# Reading a minibinder interface on a PAS domain protein

A histidine sits on one helix of our target, its polar ring next to a hydrophobic patch of leucine, valine and alanine bordered by aspartates and arginines. The target is a PAS domain-containing protein from Paracoccaceae, possibly just one domain of it, and the binder is a 78-residue minibinder with three helices.

Target sequence: MGKYGNADDVIDLIAASLVPGRPDVTRHLFNAVGARAPDVVWSPNDAELRNPLLRQFAEICSKYHDENGNISANAIRLEDFGGLTDWIMLIDVLDQGQDFRYTFYGPEIADYYGQDMTGQRTSEFGGHISTFFGGLYKAIMRRGETAYSEHEPPQNVFVRVWQRLIIPLVDENDSVIRFIALNVPENELRTGLEFMVDPVMVLTDSRKIVYTNRAAMVLFSMTRPPRGAQFEEVTDIGFETELSLTEMLSQHRVDDTVQLVVRGAMVERLVMTVSAAQHRNAAFYVVVLRIIGS

Starting binder sequence: MSEEFKEILKNLPKEDKEELMEETGEEISRLVNELKEILKNDEISEDDDEEIKEKIVKIVENLEMQLRVWNILKRLFG

Structure prediction before any mutation:
Amino acid sequence: MGKYGNADDVIDLIAASLVPGRPDVTRHLFNAVGARAPDVVWSPNDAELRNPLLRQFAEICSKYHDENGNISANAIRLEDFGGLTDWIMLIDVLDQGQDFRYTFYGPEIADYYGQDMTGQRTSEFGGHISTFFGGLYKAIMRRGETAYSEHEPPQNVFVRVWQRLIIPLVDENDSVIRFIALNVPENELRTGLEFMVDPVMVLTDSRKIVYTNRAAMVLFSMTRPPRGAQFEEVTDIGFETELSLTEMLSQHRVDDTVQLVVRGAMVERLVMTVSAAQHRNAAFYVVVLRIIGS
Amino acid sequence: MSEEFKEILKNLPKEDKEELMEETGEEISRLVNELKEILKNDEISEDDDEEIKEKIVKIVENLEMQLRVWNILKRLFG
């Protein structure tokens, strides 16, 4: 294993502050980039696991405890987790905790993040989130305890807070060699948009799709969310004007209405409403489509 | 980003730098005192307790981590 991807001094600083529960290093680093520092809870109880998926995950994991109260890395079977597998990550410890590698990355997490991180090392990512988790994984190795964290995502991810429960897995010597984690979003805005009868899509400022509600999936005959795809590449919408999508979005960044004609597989006339929204200092376009009745 | 974070630390106000060094030093002292209390227990006789041995190893590993951090902070802060 080469020296590429070894944890740097900052990872060690974060880990050392998290072990005794003193997150001041993390606060300084996150504040400098305009982000709120993650919350960390060691050995969380059920009341601290607000999302029932986290409690369900913890319950399944508890069935793997050995006689020493540890969970062997070799005992875990992902098929036991059912639908939770979509939100699971497996993380291998590299170089005695100097780096970490995602060896399984739940497809729902990949959809939110915009790419599948399977095979990637934490040291290969930039940014404060990856650095924080490198430190947290190292801190978990030192404490040998389950950790629960809440963190705000990178600005290009349409999630208010990620909720992550991280459980250490051991080898035959009771050394932590792996983690199994459940990583679920808390996004009240997405919940509201999901129940709208009108098709809704949320785009980045570069027109990449970061969210598609159920109605939009039906309208465009999608079997799965087209997360990370360019809007114009996966939607068959023809505009009644000569303006490009980029030009139309820039003209209607705040609560304007644009009439569109859907061409291709379904010939519908639609009204597109585009609103600009700020979330974690990132601009998003909220696109609502309504079929024009005749 | 790690280089950006190092630069952030180097440019912290003096009071914040001192606080980080003090917190690290306090944790080192706490770990040393915890180890001293375990080792001062004269009732640790021929009945070796694997739990006590594991506790000592964990404290030493945490000390090594904190001492490494102390040296990193000292280097960064001058």
């Amino acid at each position: 294993m080469g020296k590429y991807g070894n944890a740097d001094d900052v990872i060690d600083l974060i880990a050392a502050s998290l072990v005794p529960g003193r997150p001041d290093v993390t606060r300084h680093l996150f504040n400098a980039v305009g982000a709120r520092a993650p919350d960390v809870v060691w050995s969380p109880n059920d009341a601290e696991l607000r999302n029932p998926l986290l409690r369900q995950f913890a319950e399944i994991c508890s069935k793997y405890h050995d006689e020493n109260g540890n969970i062997s890395a070799n005992a875990i079977r992902l098929e036991d987790f059912g639908g939770l597998t979509d939100w699971i990550m497996l993380i291998d410890v590299l170089d005695q905790g100097q780096d970490f590698r995602y060896t399984f990355y739940g497809p729902e997490i990949a959809d939110y993040y915009g790419q599948d991180m399977t095979g990637q090392r934490t040291s290969e990512f930039g940014g404060h989130i990856s650095t924080f988790f490198g430190g947290l994984y190292k801190a978990i190795m030192r404490r040998g305890e389950t950790a629960y964290s809440e963190h705000e995502p990178p600005q290009n991810v349409f999630v208010r807070v990620w909720q992550r429960l991280i459980i250490p897995l051991v080898d035959e010597n009771d050394s932590v060699i792996r983690f199994i984690a459940l990583n679920v979003p808390e996004n009240e805005l997405r919940t509201g948009l999901e129940f709208m009868v009108d098709p809704v899509m949320v785009l980045t400022d570069s027109r990449k799709i970061v969210y598609t509600n159920r109605a939009a999936m039906v309208l465009f005959s999608m079997t799965r969310p087209p997360r990370g795809a360019q809007f114009e590449e996966v939607t068959d919408i023809g505009f009644e004007t000569e303006l490009s999508l980029t030009e139309m979005l820039s003209q209607h960044r705040v609560d304007d209405t644009v009439q569109l004609v859907v061409r291709g597989a379904m010939v519908e006339r639609l009204v597109m409403t585009v609103s600009a929204a700020q979330h974690r200092n990132a601009a998003f376009y909220v696109v609502v489509l309504r079929i024009i009745g005749s | 980003m790690s280089e950006e974070f190092k630069e952030i630390l180097k440019n912290l106000p003096k009071e914040d730098k001192e606080e980080l060094m003090e917190e690290t030093g306090e944790e080192i002292s706490r770990l040393v005192n915890e180890l001293k209390e375990i080792l001062k227990n004269d009732e640790i006789s021929e009945d070796d307790d694997e739990e006590i041995k594991e506790k000592i190893v964990k404290i030493v590993e945490n000390l090594e981590m904190q001492l490494r951090v102390w040296n990193i902070l000292k280097r960064l802060f001058g």

Every structure and outcome here is a computed view of the interface, with no lab measurement behind it.

That histidine is the target's His28, and at the start it touches binder residues Leu12 and Asp16. The binder's first helix lies against target Val10 and Leu29, its second reaches Pro20 and Val25, and its third covers Leu13 and Ala16. Each step compares one binder mutation with the current lead, the best design so far.

Step 1. Problem: Does predicted binding get worse or better with arginine in place of Glu27? Solution: Worse, most likely. Glu27, on the second helix, rests against target Pro20, while the arginine variant cannot be placed reliably on the target. A positive charge may be unwelcome near target Arg22, though that is only an inference. The starting design remains the current lead.

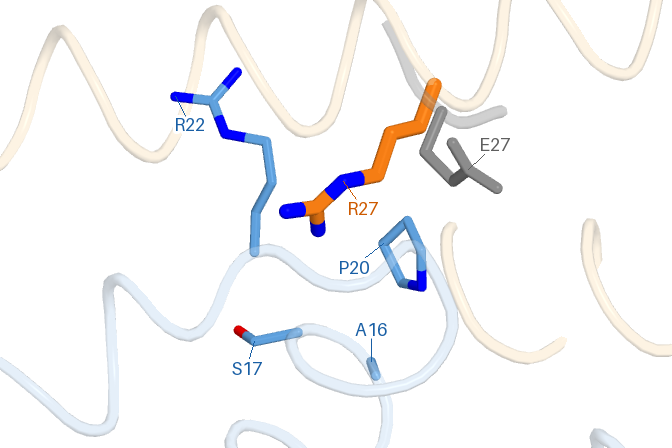
Arginine in place of Glu27, with the old side chain gray, the new one orange, and target Ala16, Ser17, Pro20 and Arg22 blue. Here and below, any dashes link polar atoms that lie close in one sampled model; the description keeps to bonds found in a majority of the models.

Step 2. Problem: What happens to binding with serine in place of Lys58? Solution: It is predicted to rise sharply, and this variant becomes the current lead. Lys58, on the third helix, only grazes target Arg143, and serine makes no lasting contact. The binder shifts, bringing its Ser2 against target Val10 and its Phe5 against Phe30, while its Lys6 loses a salt bridge to target Asp9. Removing a positive charge near an arginine plausibly eases repulsion.

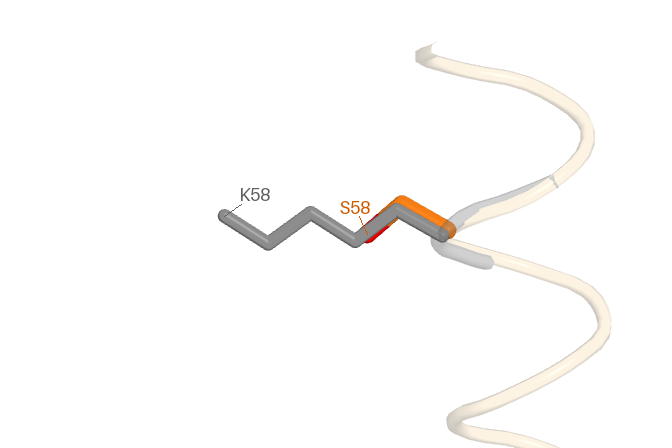
Serine in place of Lys58, with the old binder laid onto the new pose and no target residue near enough to draw.

Step 3. Problem: Is aspartate in place of Glu27 positive, negative or null for affinity? Solution: Strongly negative, by prediction, so glutamate stays. Glu27 has no persistent target contact in the current lead, yet shortening it leaves the binder without a dependable docking position. The contacts do not explain this, although aspartate's lower tendency to form helices may contribute.

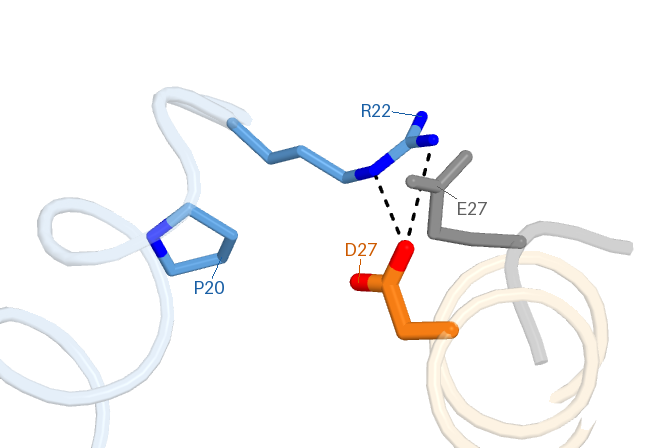
Aspartate in place of Glu27, shown with target Pro20 and Arg22.

Step 4. Problem: Would serine in place of Arg75 be expected to raise or lower binding? Solution: Lower it, most likely. Arg75, on the third helix, forms a salt bridge with target Asp9, which the short, neutral serine cannot supply. The binder moves and its Lys6 regains a bridge to that aspartate, but this apparently does not cover the loss. Arg75 is kept.

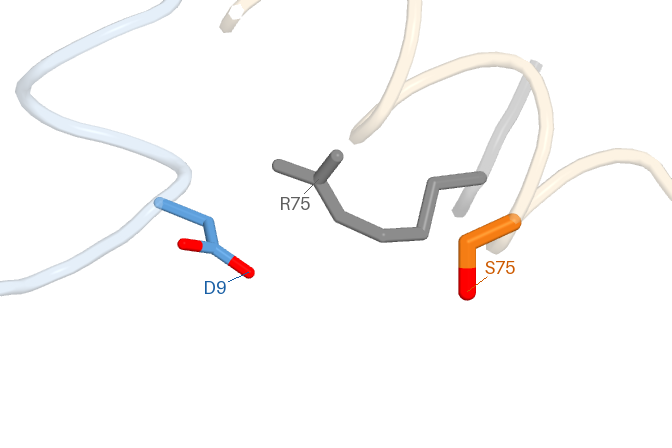
Serine in place of Arg75, shown with target Asp9.

Step 5. Problem: Is modelled binding lower or higher with glycine in place of Glu23? Solution: Much higher, and the mutation joins Ser58 in the current lead. Glu23, on the second helix, presses its negative charge against target Asp24. Glycine removes that pairing and just brushes target Arg22. The binder resettles, with its Met1 reaching target Gly127 and His128 and its Phe5 reaching Val25. Glycine usually costs helix stability, so relief from repulsion seems to outweigh that price.

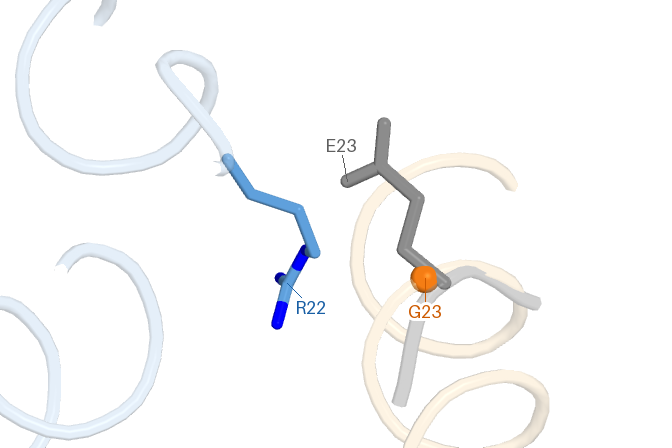
Glycine in place of Glu23, shown with target Arg22 and the old binder laid onto the new pose.

Step 6. Problem: Does predicted binding get worse or better with glutamine in place of Arg68? Solution: Worse, most likely. Arg68, on the third helix, makes a salt bridge with target Asp12, whereas glutamine finds no steady partner. A backbone hydrogen bond appears between binder Ser58 and target Arg142, but losing touch with the aspartate seems to matter more. The current lead is unchanged.

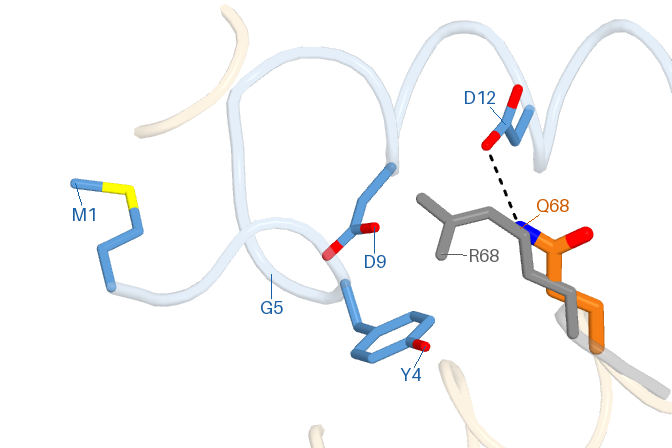
Glutamine in place of Arg68, with target residues including Tyr4, Asp9 and Asp12.

Step 7. Problem: What happens to binding with leucine in place of Met65? Solution: It is predicted to stay put. Met65, on the third helix, covers target Ala15, Ala16 and Val19. Leucine keeps the alanines and trades the valine for target Asp12, while binder Glu61 loses its salt bridge to target Arg142. Either hydrophobic side chain appears adequate for this patch, and methionine stays.

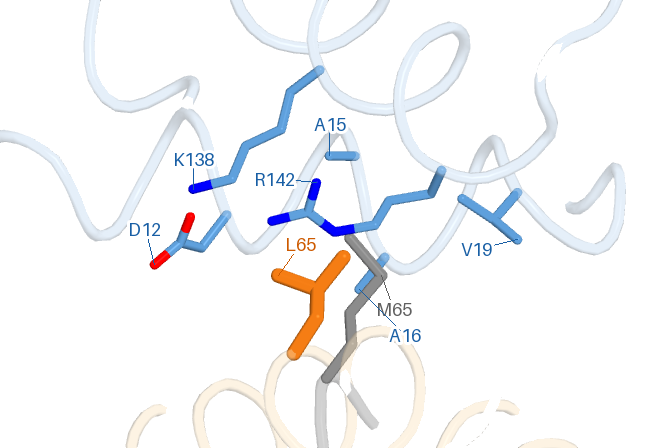
Leucine in place of Met65, with target residues including Asp12, Ala15, Ala16 and Val19.

Step 8. Problem: Is threonine in place of Ser2 positive, negative or null for predicted affinity? Solution: Null, most likely. Ser2, at the start of the first helix, skims target Asn6, Ala7 and Val10. Threonine, larger by a methyl group, sits more firmly against target Asp8 and Val10, but packing so near the chain's end may be worth little. Serine is retained.

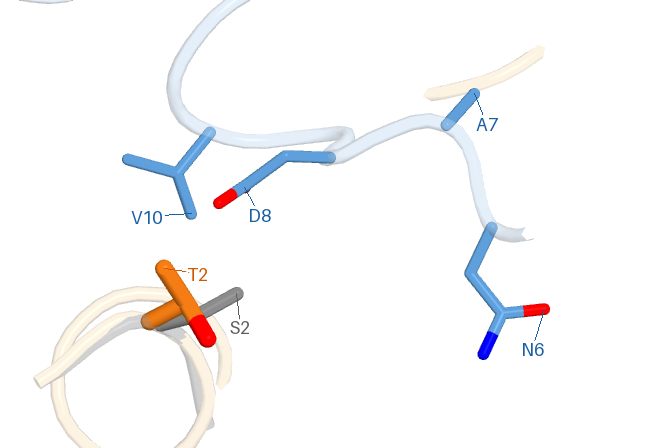
Threonine in place of Ser2, shown with target Asn6, Ala7, Asp8 and Val10.

Step 9. Problem: Would glutamate in place of Leu20 be expected to raise or lower binding? Solution: Lower it, and by a lot. Leu20, on the second helix, nestles against target Asp24, Val25 and His28. With glutamate, no trustworthy bound arrangement emerges. The likely reason is that it gives up hydrophobic packing while putting a negative charge beside an aspartate. Leucine stays.

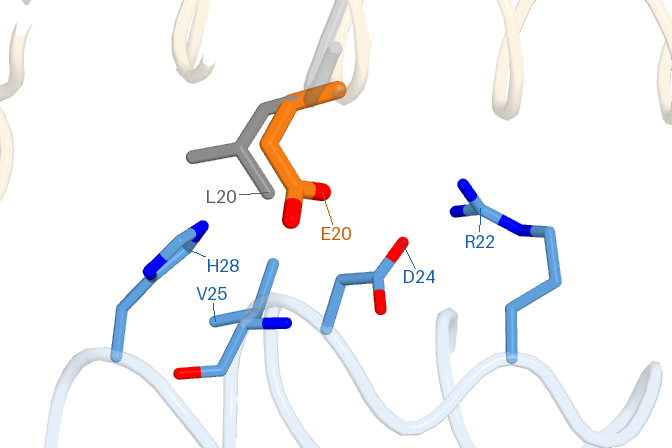
Glutamate in place of Leu20, shown with target Arg22, Asp24, Val25 and His28.

Step 10. Problem: Is modelled binding lower or higher with tyrosine in place of Asp16? Solution: Far lower, so the mutation is dropped. Asp16, on the second helix, lies against target His28, and the tyrosine variant's position on the target is uncertain. A bulky ring may not fit where a small acidic side chain meets the histidine, though this step cannot separate size from charge.

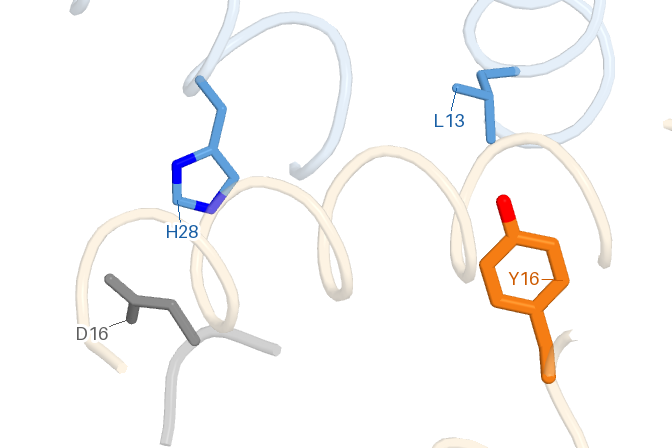
Tyrosine in place of Asp16, laid onto the earlier design's pose, with target Leu13 and His28.

Step 11. Problem: Does predicted binding get worse or better with alanine in place of Val69? Solution: Better, most likely, and Ala69 enters the current lead. Val69, on the third helix, leans on target Leu13 and Ala16, which alanine touches only lightly. Elsewhere, binder Gly23 gains a backbone hydrogen bond to target Arg22, and binder Gln66 settles against target Ala16. Valine branches right next to the backbone, which may suit this helix or its seating less well.

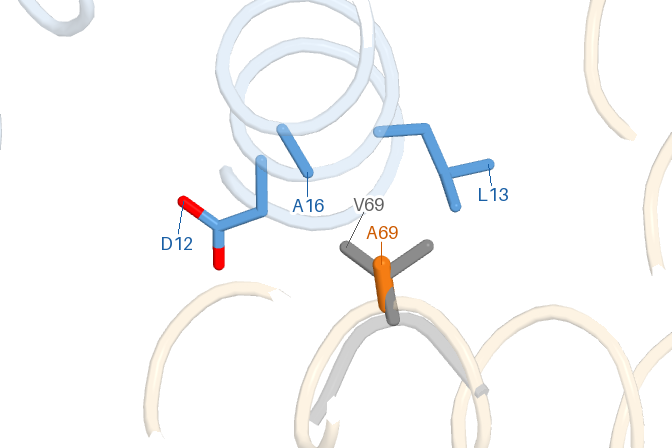
Alanine in place of Val69, shown with target Asp12, Leu13 and Ala16.

Step 12. Problem: What happens to binding with tyrosine in place of Phe5? Solution: It is expected to hold level. Phe5, on the first helix, contacts target Val10, Val25, His28 and Leu29. Tyrosine keeps Val10 and Leu29 but turns toward target Gly127, His128 and Thr131, hydrogen bonding to the His128 backbone. This looks like an even exchange, and phenylalanine stays.

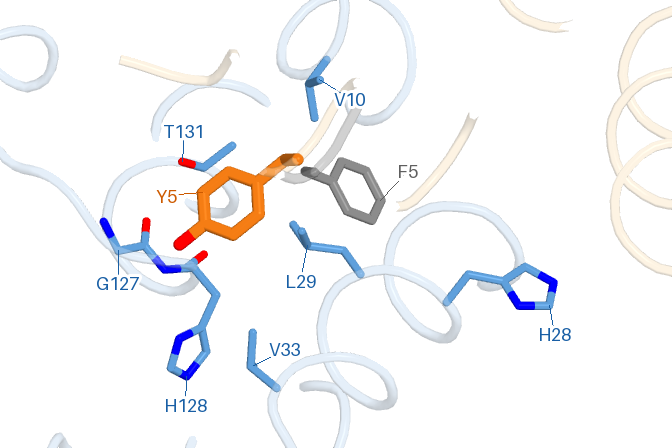
Tyrosine in place of Phe5, with target residues including Val10, Leu29, His128 and Thr131.

Step 13. Problem: Is aspartate in place of Asn62 positive, negative or null for computed affinity? Solution: Null, most likely. Asn62, on the third helix, rests against target Arg142, and aspartate turns that contact into a salt bridge. However, binder Glu61 stops packing against the same arginine, so the neighboring acids may simply be sharing a partner. Asparagine is kept.

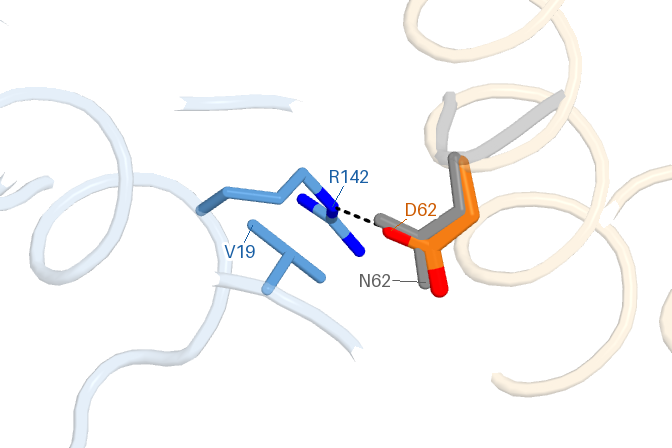
Aspartate in place of Asn62, shown with target Val19 and Arg142.

Step 14. Problem: Would aspartate in place of Phe5 be expected to raise or lower binding? Solution: Neither; the prediction is essentially unchanged. Aspartate still touches target Val10 and Leu29 but gives up the ring's contacts with Val25 and His28. Binder Ile8 and Leu9 now meet target Leu29, which may compensate for such a drastic change in chemistry. The current lead stands.

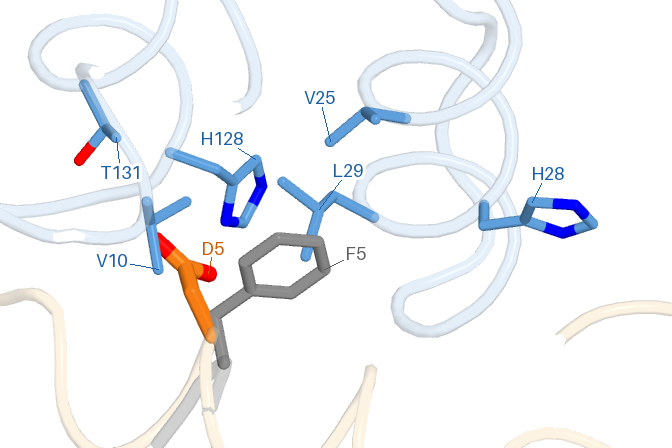
Aspartate in place of Phe5, with target residues including Val10, Val25, His28 and Leu29.

Step 15. Problem: Is modelled binding lower or higher with methionine in place of Ala69? Solution: Neither; it is about the same, and alanine stays. Methionine restores fuller contact with target Leu13 and Ala16, while binder Leu20 loses its packing on target Val25 and binder Gln66 its packing on Ala16. Since a long side chain does as well as a tiny one, valine's drawback is more plausibly shape than size.

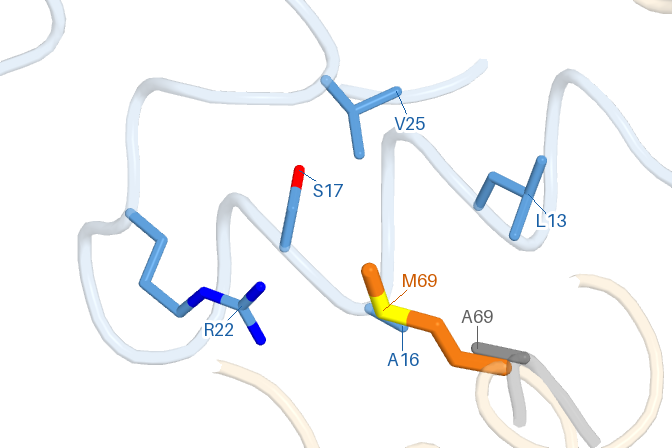
Methionine in place of Ala69, with target residues including Leu13, Ala16 and Val25.

Step 16. Problem: Does predicted binding get worse or better with asparagine in place of Arg68? Solution: Most likely neither. Asparagine replaces the salt bridge to target Asp12 with a hydrogen bond and also lies against target Tyr4. Set beside glutamine in step 6, this suggests that engaging the aspartate matters more than carrying a positive charge. Arginine remains.

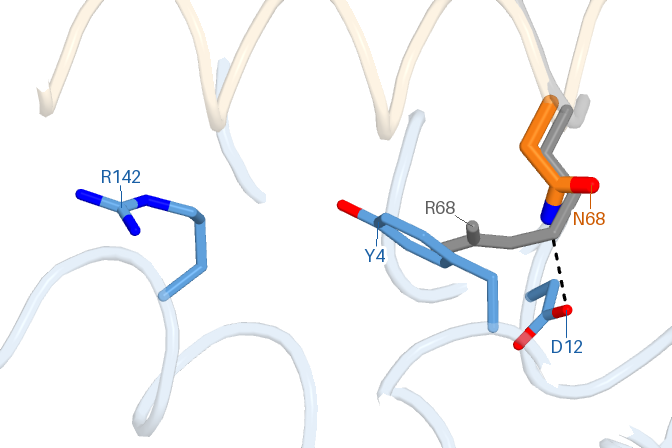
Asparagine in place of Arg68, shown with target Tyr4, Asp12 and Arg142.

Step 17. Problem: What happens to binding with tryptophan in place of Phe5? Solution: It is predicted to stay about where it is. The larger ring keeps target Val10 and Leu29, trades Val25 and His28 for Val33, Gly127 and His128, and hydrogen bonds to Thr131. Meanwhile, binder Gly23 loses its hydrogen bond to target Arg22. Gains and losses appear to cancel, and Phe5 is retained.

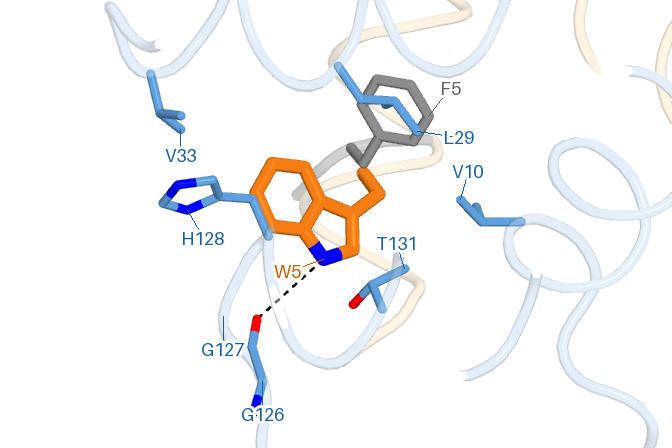
Tryptophan in place of Phe5, with target residues including Val10, Leu29, Val33 and Thr131.

The best design overall carries serine in place of Lys58, glycine in place of Glu23 and alanine in place of Val69. It is predicted to bind far better than the start, and its interface is modelled with confidence.

Final binder sequence: MSEEFKEILKNLPKEDKEELMEGTGEEISRLVNELKEILKNDEISEDDDEEIKEKIVSIVENLEMQLRAWNILKRLFG

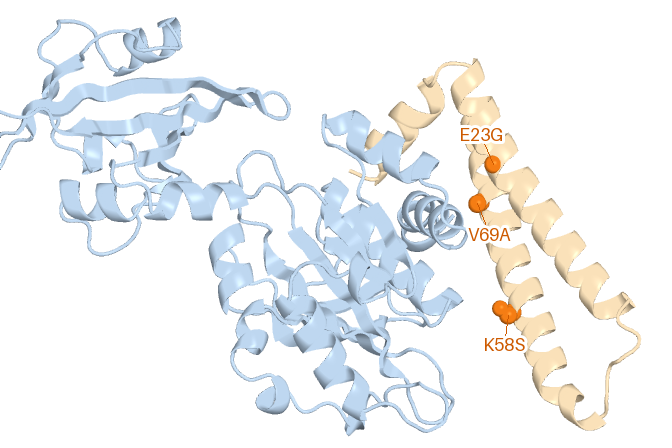
The final complex, with the target pale blue, the binder pale orange and the side chains that differ from the start as orange spheres.

So what does this target want from a binder? On the second helix, the predictions favor a hydrophobic Leu20 against target Val25 and His28, a small acidic Asp16 beside that histidine, and glutamate at position 27, near target Pro20. On the first helix, Phe5 covers target Val10 and Leu29, although that position accepts other aromatic rings and even aspartate.

On the third helix, they favor methionine or leucine at 65 and alanine or methionine at 69, facing the hydrophobic patch around target Ala16. Binder Ile72 and Leu73 also cover target Leu13, but go untested. Along the acidic edge, the predictions favor Arg75 paired with target Asp9, and a side chain at 68 that reaches target Asp12 by salt bridge or hydrogen bond.

Above all, the predictions favor avoiding like charges across the interface, since the largest gains come with removing binder Glu23 beside target Asp24 and binder Lys58 near target Arg143. They also argue against glutamate at binder position 20, tyrosine at 16, arginine or aspartate at 27, and valine at 69.